Mutating a nanobody against a type 11 methyltransferase

The target is a type 11 methyltransferase from Bacteroidota, or possibly one domain of it: MVRVFKTNITDTNLADEFIDSIHLNFSNYIANFDLEDCDNILRIESFNNEICRDSIINLLAEKGFYAEELPD

The starting nanobody, numbered sequentially along its chain, is: QVQLVESGGGLVQAGGSLRLSCAASRRLSRYYLTAWFRQAPGKEREFVAKIILRNDLTTYGDSVKGRFTISRDKGKNTVYLQMDSLKPEDTAVYYCAAFLLIYGDTSSRRIDYWGQGTQVTVSS

A model of the two together, with the target as the first chain:
Amino acid sequence: MVRVFKTNITDTNLADEFIDSIHLNFSNYIANFDLEDCDNILRIESFNNEICRDSIINLLAEKGFYAEELPD
Amino acid sequence: QVQLVESGGGLVQAGGSLRLSCAASRRLSRYYLTAWFRQAPGKEREFVAKIILRNDLTTYGDSVKGRFTISRDKGKNTVYLQMDSLKPEDTAVYYCAAFLLIYGDTSSRRIDYWGQGTQVTVSS
């Protein structure tokens, strides 16, 4: 399963911190950022688990950042 | 382009150990992670372990935590999976994969590489 989020993360160091946090909190998720995309895309993949959309949004919000799941 | 080749699979008795290797054809940058997955017949592919190449952060699937250890050798472009206390339930094809964590291009939201797999069989 894959979920894709628009974010306001523009800094590589912040992206590294969120990647580490996501992987520690959700050991089965593979998270990556595309910071060259104008939407600063966060992509979450899980190979045999559901992806909790709200947990990802809340994790960014706790640090004062924004995520919105993109339709597709 | 990167090629990943797994090795070290085989037949082992329950309670035994194996060490899998994943050799990359060239050095992967700090912006990748390397992961092990497995697939048993009739089951979905299951996450086993991953290591982030920037800081060596490791995480494990619940079914293998405490028994398996992922590590790497920077000099050899190789990632290892040490598998201890093996159970018949660990029988599967084990796949190595690498995922780009930061920076993609507009034609792809992810760049990933997969090996062809190595069979691990644990007899009771």

All structures and all changes in binding described here come from prediction, with nothing measured.

Step 1 makes L101F in CDR3, and the result is expected to be a much weaker binder than the starting design. Binder L101 rests its side chain against target I19, on a helix, while its backbone hydrogen bonds to the backbone of target F33, on a strand. With phenylalanine there, the nanobody can no longer be placed on the target with confidence. The ring may be too bulky for the space between helix and strand. The starting design remains the current lead.

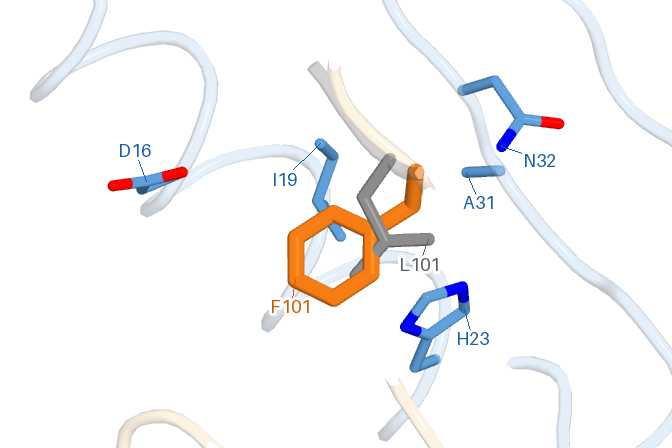
L101F beside target I19, H23 and N32, with the old side chain in gray, the new one in orange and target residues in blue. The close-ups each come from a single predicted structure, whose polar contacts are dashed; the text goes by what most predictions agree on, which may be fewer bonds.

Step 2, T59I in CDR2, gives a predicted gain. Binder T59 lies against target S27, and isoleucine keeps that contact while also reaching target H23 and L24 at the end of the helix. Both side chains are beta-branched, but isoleucine is larger and entirely nonpolar, which probably lets it cover the histidine ring and the leucine better. The binder's framework F47 loses its contact with target N28, though this does not cancel the gain. T59I is carried forward into the current lead.

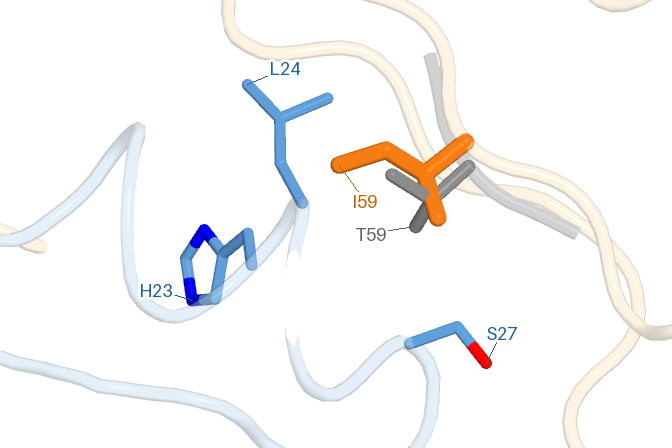
T59I with target H23, L24 and S27.

Step 3 combines a CDR2 and a CDR3 mutation, N55R/G104R, and is far inferior to the current lead by the score. Binder N55 hydrogen bonds to target D20, and R55 replaces that bond with a salt bridge. Binder G104 only grazes target E36, whereas R104 lies against target L35 and hydrogen bonds to target T12 and the backbone of T10. Binder I102 gains contact with target D16, but binder R54 loses its hydrogen bond to the D16 backbone. Adjacent arginines at 54 and 55 may get in each other's way, although the contacts mostly look favorable and neither mutation can be singled out.

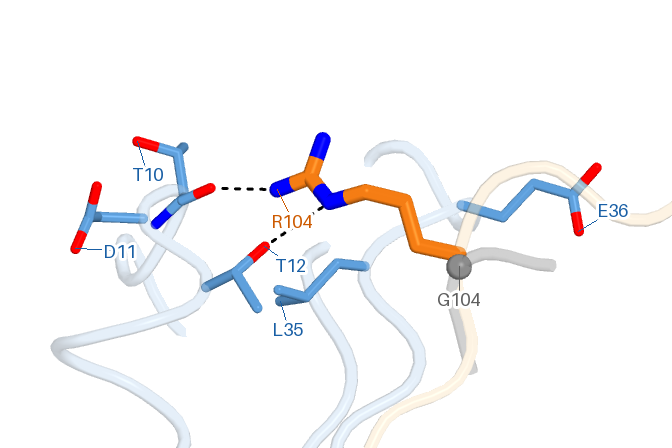
G104R with target T10, T12, L35 and E36.

In step 4, F99S in CDR3 brings a large predicted loss. The ring of binder F99 sits against target I30 and F47, a hydrophobic patch. Serine gives up those contacts for a hydrogen bond to target N32. Binder L33 also comes away from target I30, and binder R110 ends up near the like charge of target R43. A small polar side chain seems a poor exchange for covering this patch.

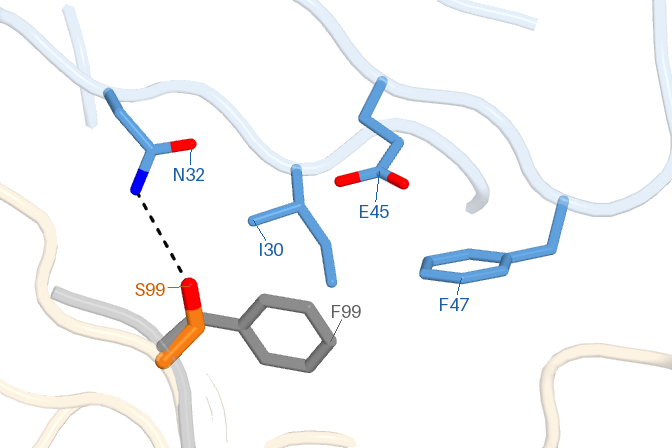
F99S with target I30, N32 and F47.

Step 5 tries Y31F/L101G, which is expected to be a far weaker binder. In the current lead, Y31 in CDR1 only brushes target T12, while L101 in CDR3 contacts target I19 and pairs with the backbone of target F33. The variant has no reliable placement, so its contacts cannot be read. Removing the whole leucine side chain looks more disruptive than removing a peripheral hydroxyl, but this step alone does not separate the two.

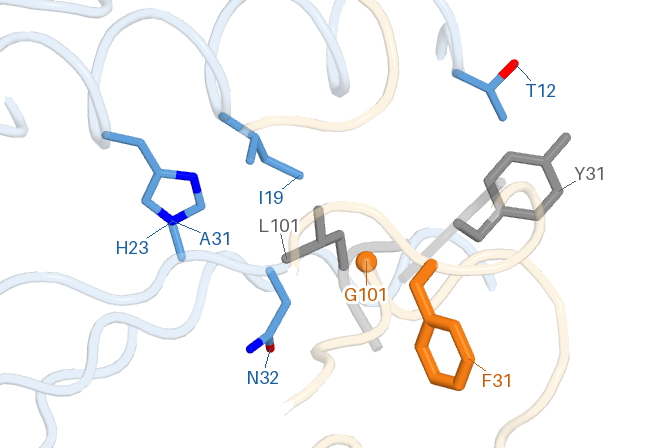
Y31F/L101G with target T12, I19, H23 and N32.

Step 6 is L57F/L101F, and the predicted loss is large. Binder L57 in CDR2 lies across target D20 and L24, and binder L101 meets I19 on the same helix. With both leucines enlarged to aromatic rings, the model finds no convincing complex. L101F did the same by itself in step 1, so little can be learned about L57F.

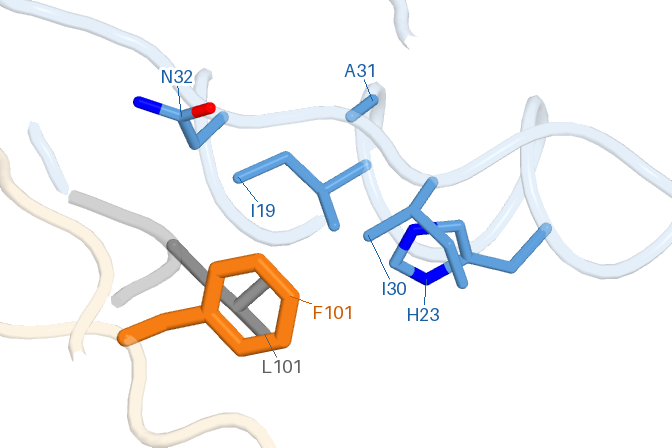
L101F with target I19, H23, I30 and N32.

Step 7 lengthens a CDR2 side chain with N55Q and is inferior by the score. Glutamine still hydrogen bonds to target D20, as asparagine does, but neighboring binder R54 loses its hydrogen bond to the backbone of target D16. That bond also disappears in the variant carrying N55R. A longer residue at 55 may have to nudge the loop in order to engage D20.

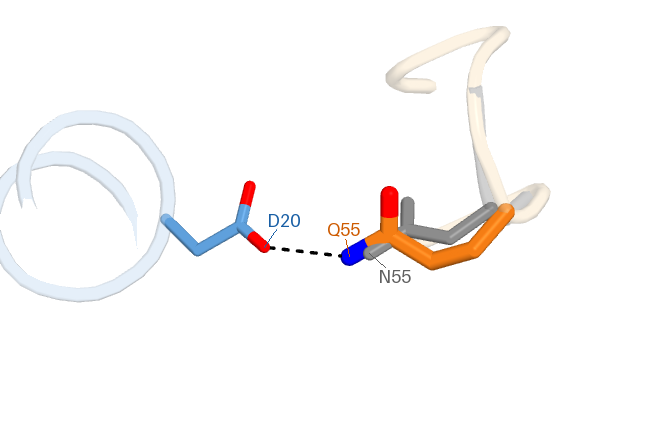
N55Q with target D20.

With I52F in CDR2, the step 8 variant is expected to be a much weaker binder. Both the old and the new side chain lie against target H23. Binder I102 picks up contacts with target A15 and D16, while R54 again loses its bond to the target D16 backbone. The contacts do not account well for the size of the loss, though the larger ring may alter how CDR2 sits on the helix.

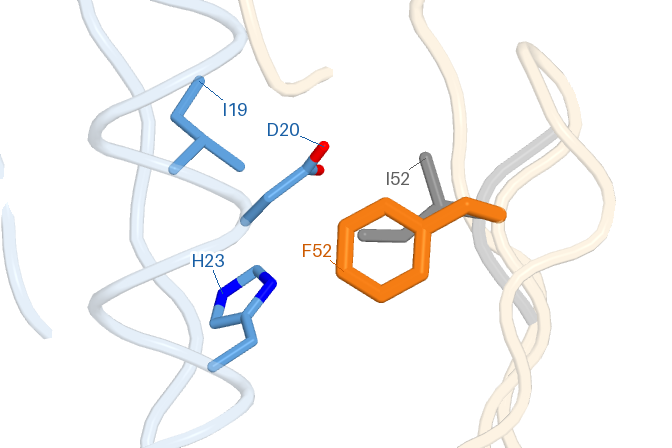
I52F with target I19, D20 and H23.

Step 9 tests L101G alone and gives a large predicted loss. Glycine has no side chain to put against target I19, and it probably loosens the stretch of CDR3 backbone that pairs with target F33. No dependable binding geometry emerges. This mutation is therefore enough to explain step 5 without Y31F. Together with L101F, it suggests that position 101 needs a side chain of moderate size.

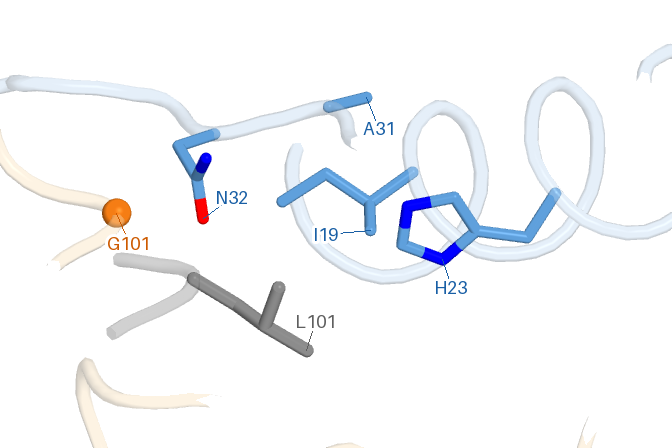
L101G with target I19, H23, A31 and N32.

Step 10, L33I/L101G, is far inferior by the score. Binder L33 in CDR1 contacts target I30 in the current lead, and isoleucine changes its branching without changing its size. The variant's position on the target is uncertain, as it is with L101G alone, so any effect of L33I is hidden.

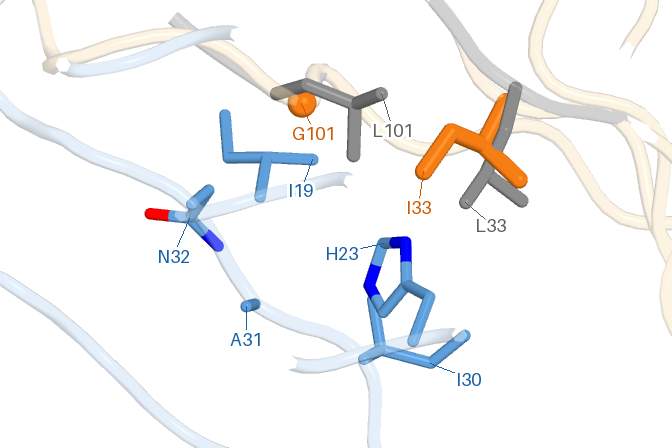
L33I/L101G laid onto the earlier design's pose, with target I19, H23, I30 and N32.

Step 11 makes the single CDR1 mutation L33T, at a large predicted loss. A shorter, partly polar side chain replaces the leucine that meets target I30, and the complex can no longer be modelled with confidence. Binder L33 and F99 share that target isoleucine, so the leucine may help complete a hydrophobic cluster around it.

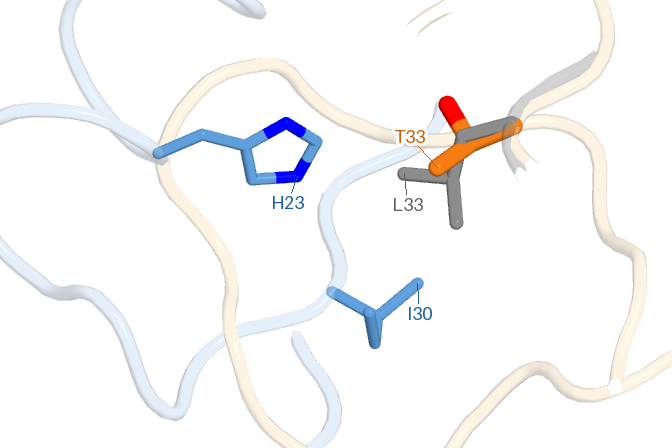
L33T laid onto the earlier design's pose, with target H23 and I30.

In step 12, R54Y in CDR2 yields what is expected to be a much weaker binder. Binder R54 forms salt bridges with target D16 and D20, a helical turn apart, and hydrogen bonds to the D16 backbone. Tyrosine keeps the backbone bond, touches both aspartates and hydrogen bonds to D20, and binder I102 gains contact with D16. What tyrosine cannot supply is charge, which is the likely reason this acidic face of the helix favors arginine.

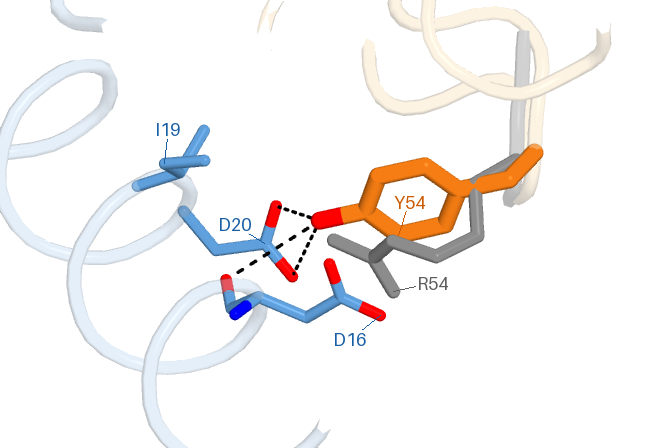
R54Y with target D16, I19 and D20.

Step 13 pairs two CDR2 mutations, I52Y/I59V, and by the score it is far inferior. In the current lead both isoleucines contact target H23, and I59 also reaches target L24 and S27. The variant does not settle into a trustworthy arrangement. An aromatic ring at 52 already fared badly in step 8, and valine may give up some of the reach gained in step 2, but their shares are unresolved.

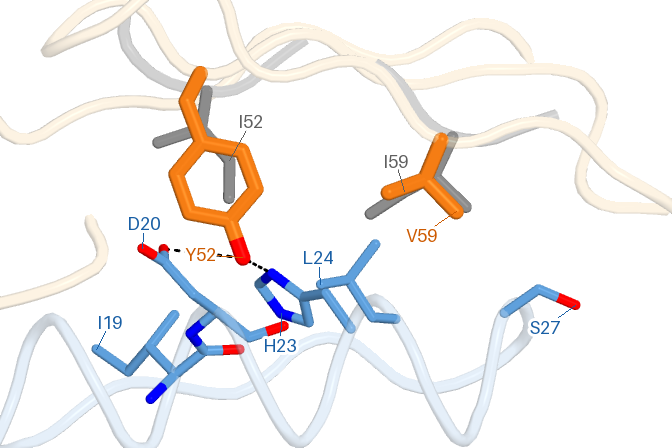
I52Y/I59V with target D20, H23, L24 and S27.

Step 14, Y103F/T106L in CDR3, leaves predicted binding essentially unchanged. Binder Y103 pairs its backbone with target F33 and leans on target D34, whereas F103 makes only faint contact with F33. Binder T106 is barely within reach of target E36, and L106 takes up a contact with D34. Binder I102 also gains target A15 and D16. The gains and losses may simply offset each other, and neither mutation is kept.

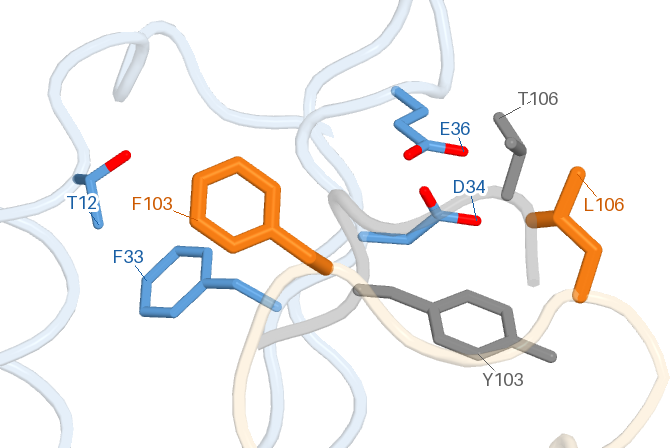
Y103F/T106L with target F33, D34 and E36.

Step 15 introduces L101T/G104L in CDR3, and this variant is expected to be a stronger binder. T101 preserves both the contact with target I19 and the backbone pairing with target F33, consistent with a moderate size sufficing there. L104 lies against target L35, adding a hydrophobic contact where glycine offers almost nothing. Nearby residues adjust: binder I52 trades target H23 for D20, binder I102 trades target I19 for A15 and D16, and binder L33 eases away from target I30. The new leucine contact is a plausible source of the gain, but neither mutation is tested alone. Both join T59I in the current lead.

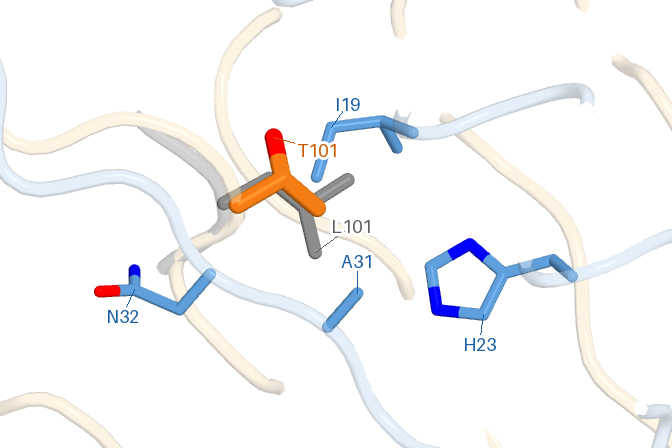
L101T with target I19, H23, A31 and N32.

Step 16 applies L33F/K50H, and a large predicted loss follows. In CDR1, binder F33 makes fuller contact with target H23 and I30 than the leucine now does. In CDR2, binder K50 lies along those same residues and hydrogen bonds to the backbone of target S27 and Y29, while H50 retains only the H23 contact. Binder L104 gains target T12, but I52 and I102 lose target D20 and D16 respectively. Histidine is probably too short to reach the loop's backbone carbonyls, although crowding by the new phenylalanine could also contribute.

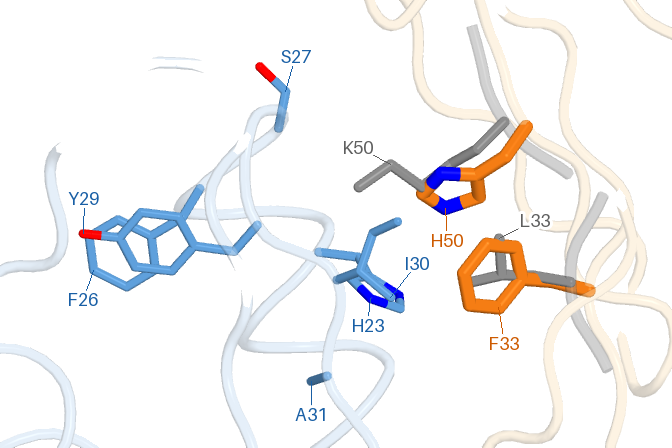
L33F/K50H with target H23, S27, Y29 and I30.

Step 17, F99M/I102T in CDR3, is much inferior by the score. Methionine still covers target I30 and F47. Binder I102 fits against target A15, D16 and L35, whereas T102 instead uses its backbone to hydrogen bond to target N32 and the backbone of F33. The nanobody shifts: T101 loses both target I19 and its own pairing with F33, and I52 leaves target D20. CDR3 appears to slip by a residue along the target strand, perhaps for want of the isoleucine as an anchor, but F99M cannot be excluded as a cause.

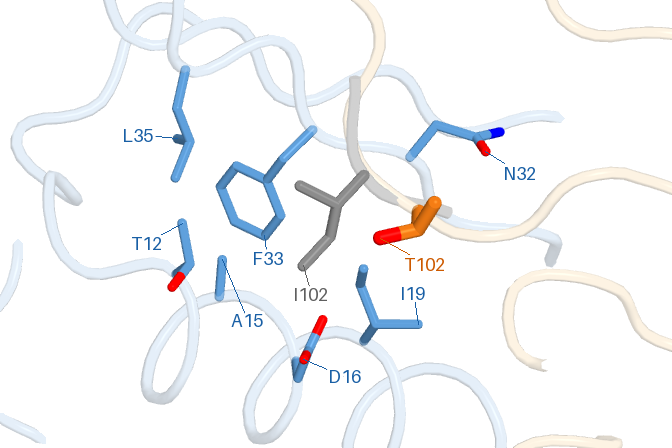
I102T with target A15, D16, N32, F33 and L35.

Step 18, L100S/I111Y in CDR3, is superior by the score. Binder L100 hydrogen bonds to target N32 through its backbone, and serine keeps that bond while adding another from its hydroxyl. Binder I111 has no consistent contact with the target, but Y111 lies against target N32 and R43 and hydrogen bonds to R43 and E45. Binder Y103 also gains contact with N32. Hydroxyl-bearing side chains seem to suit this polar face of the target's strands, though the credit cannot be divided between them. Both mutations enter the current lead.

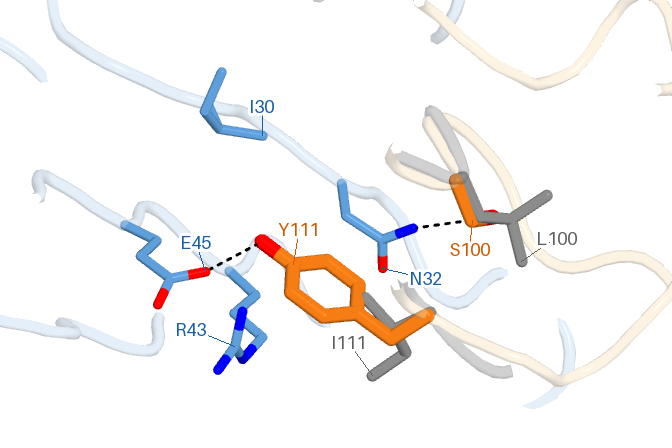
L100S/I111Y with target N32, R43 and E45.

Step 19 makes L33S in CDR1, and the variant is expected to be a far weaker binder. Binder L33 only skims target H23 and I30 at this stage, and serine makes no lasting contact. The larger changes appear in CDR3, where S100 loses its hydrogen bonds to target N32 and the D105 backbone loses its bond to target E36. The leucine may therefore matter mainly as a support for CDR3, which would also fit the result for L33T. The mutation is not kept.

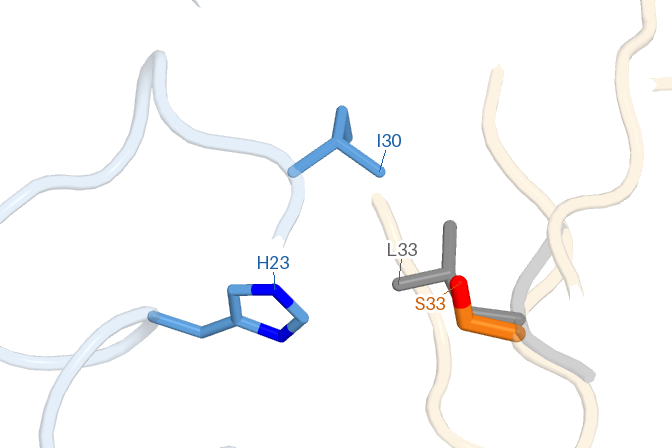
L33S with target H23 and I30.

The best design overall is the one from step 18, which carries T59I/L100S/L101T/G104L/I111Y. It is expected to be a much stronger binder than the starting nanobody, and its interface is modelled with confidence. Its sequence is: QVQLVESGGGLVQAGGSLRLSCAASRRLSRYYLTAWFRQAPGKEREFVAKIILRNDLTIYGDSVKGRFTISRDKGKNTVYLQMDSLKPEDTAVYYCAAFSTIYLDTSSRRYDYWGQGTQVTVSS

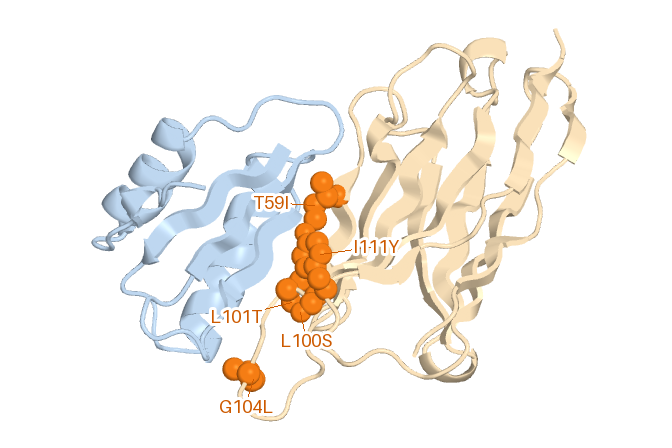
The whole final complex, with the target in pale blue, the binder in pale orange and the side chains that differ from the start as orange spheres.

On the target's helix, the predictions favor a positive charge at binder position 54 to meet target D16 and D20, with a short asparagine beside it at 55. Aliphatic side chains at binder 52, 57 and 59 cover the surface around target H23 and L24, and isoleucine is preferred to threonine at 59. The long lysine at binder 50 reaches the backbone of the target loop at S27 and Y29. The hydrophobic patch of target I30 and F47 calls for a large nonpolar residue at binder 99, with framework F37 and W114 also covering target F47. Leucine is favored at binder 33 even though its direct contact is slight.

Along the target's strand, the predictions favor a CDR3 whose backbone at 101 and 103 stays paired with target F33, with 103 also pairing with L35. In the best design this goes with a moderately sized residue at 101 against target I19, hydrophobic residues at 102 and 104 around target L35, and serine at 100 and tyrosine at 111 facing target N32, R43 and E45. The mutations at 101 and 104, and those at 100 and 111, are supported only as pairs. The predictions argue against glycine or phenylalanine at binder 101, aromatic rings at 52, small polar residues at 33 or 99, longer side chains at 55, and giving up the charge at 54.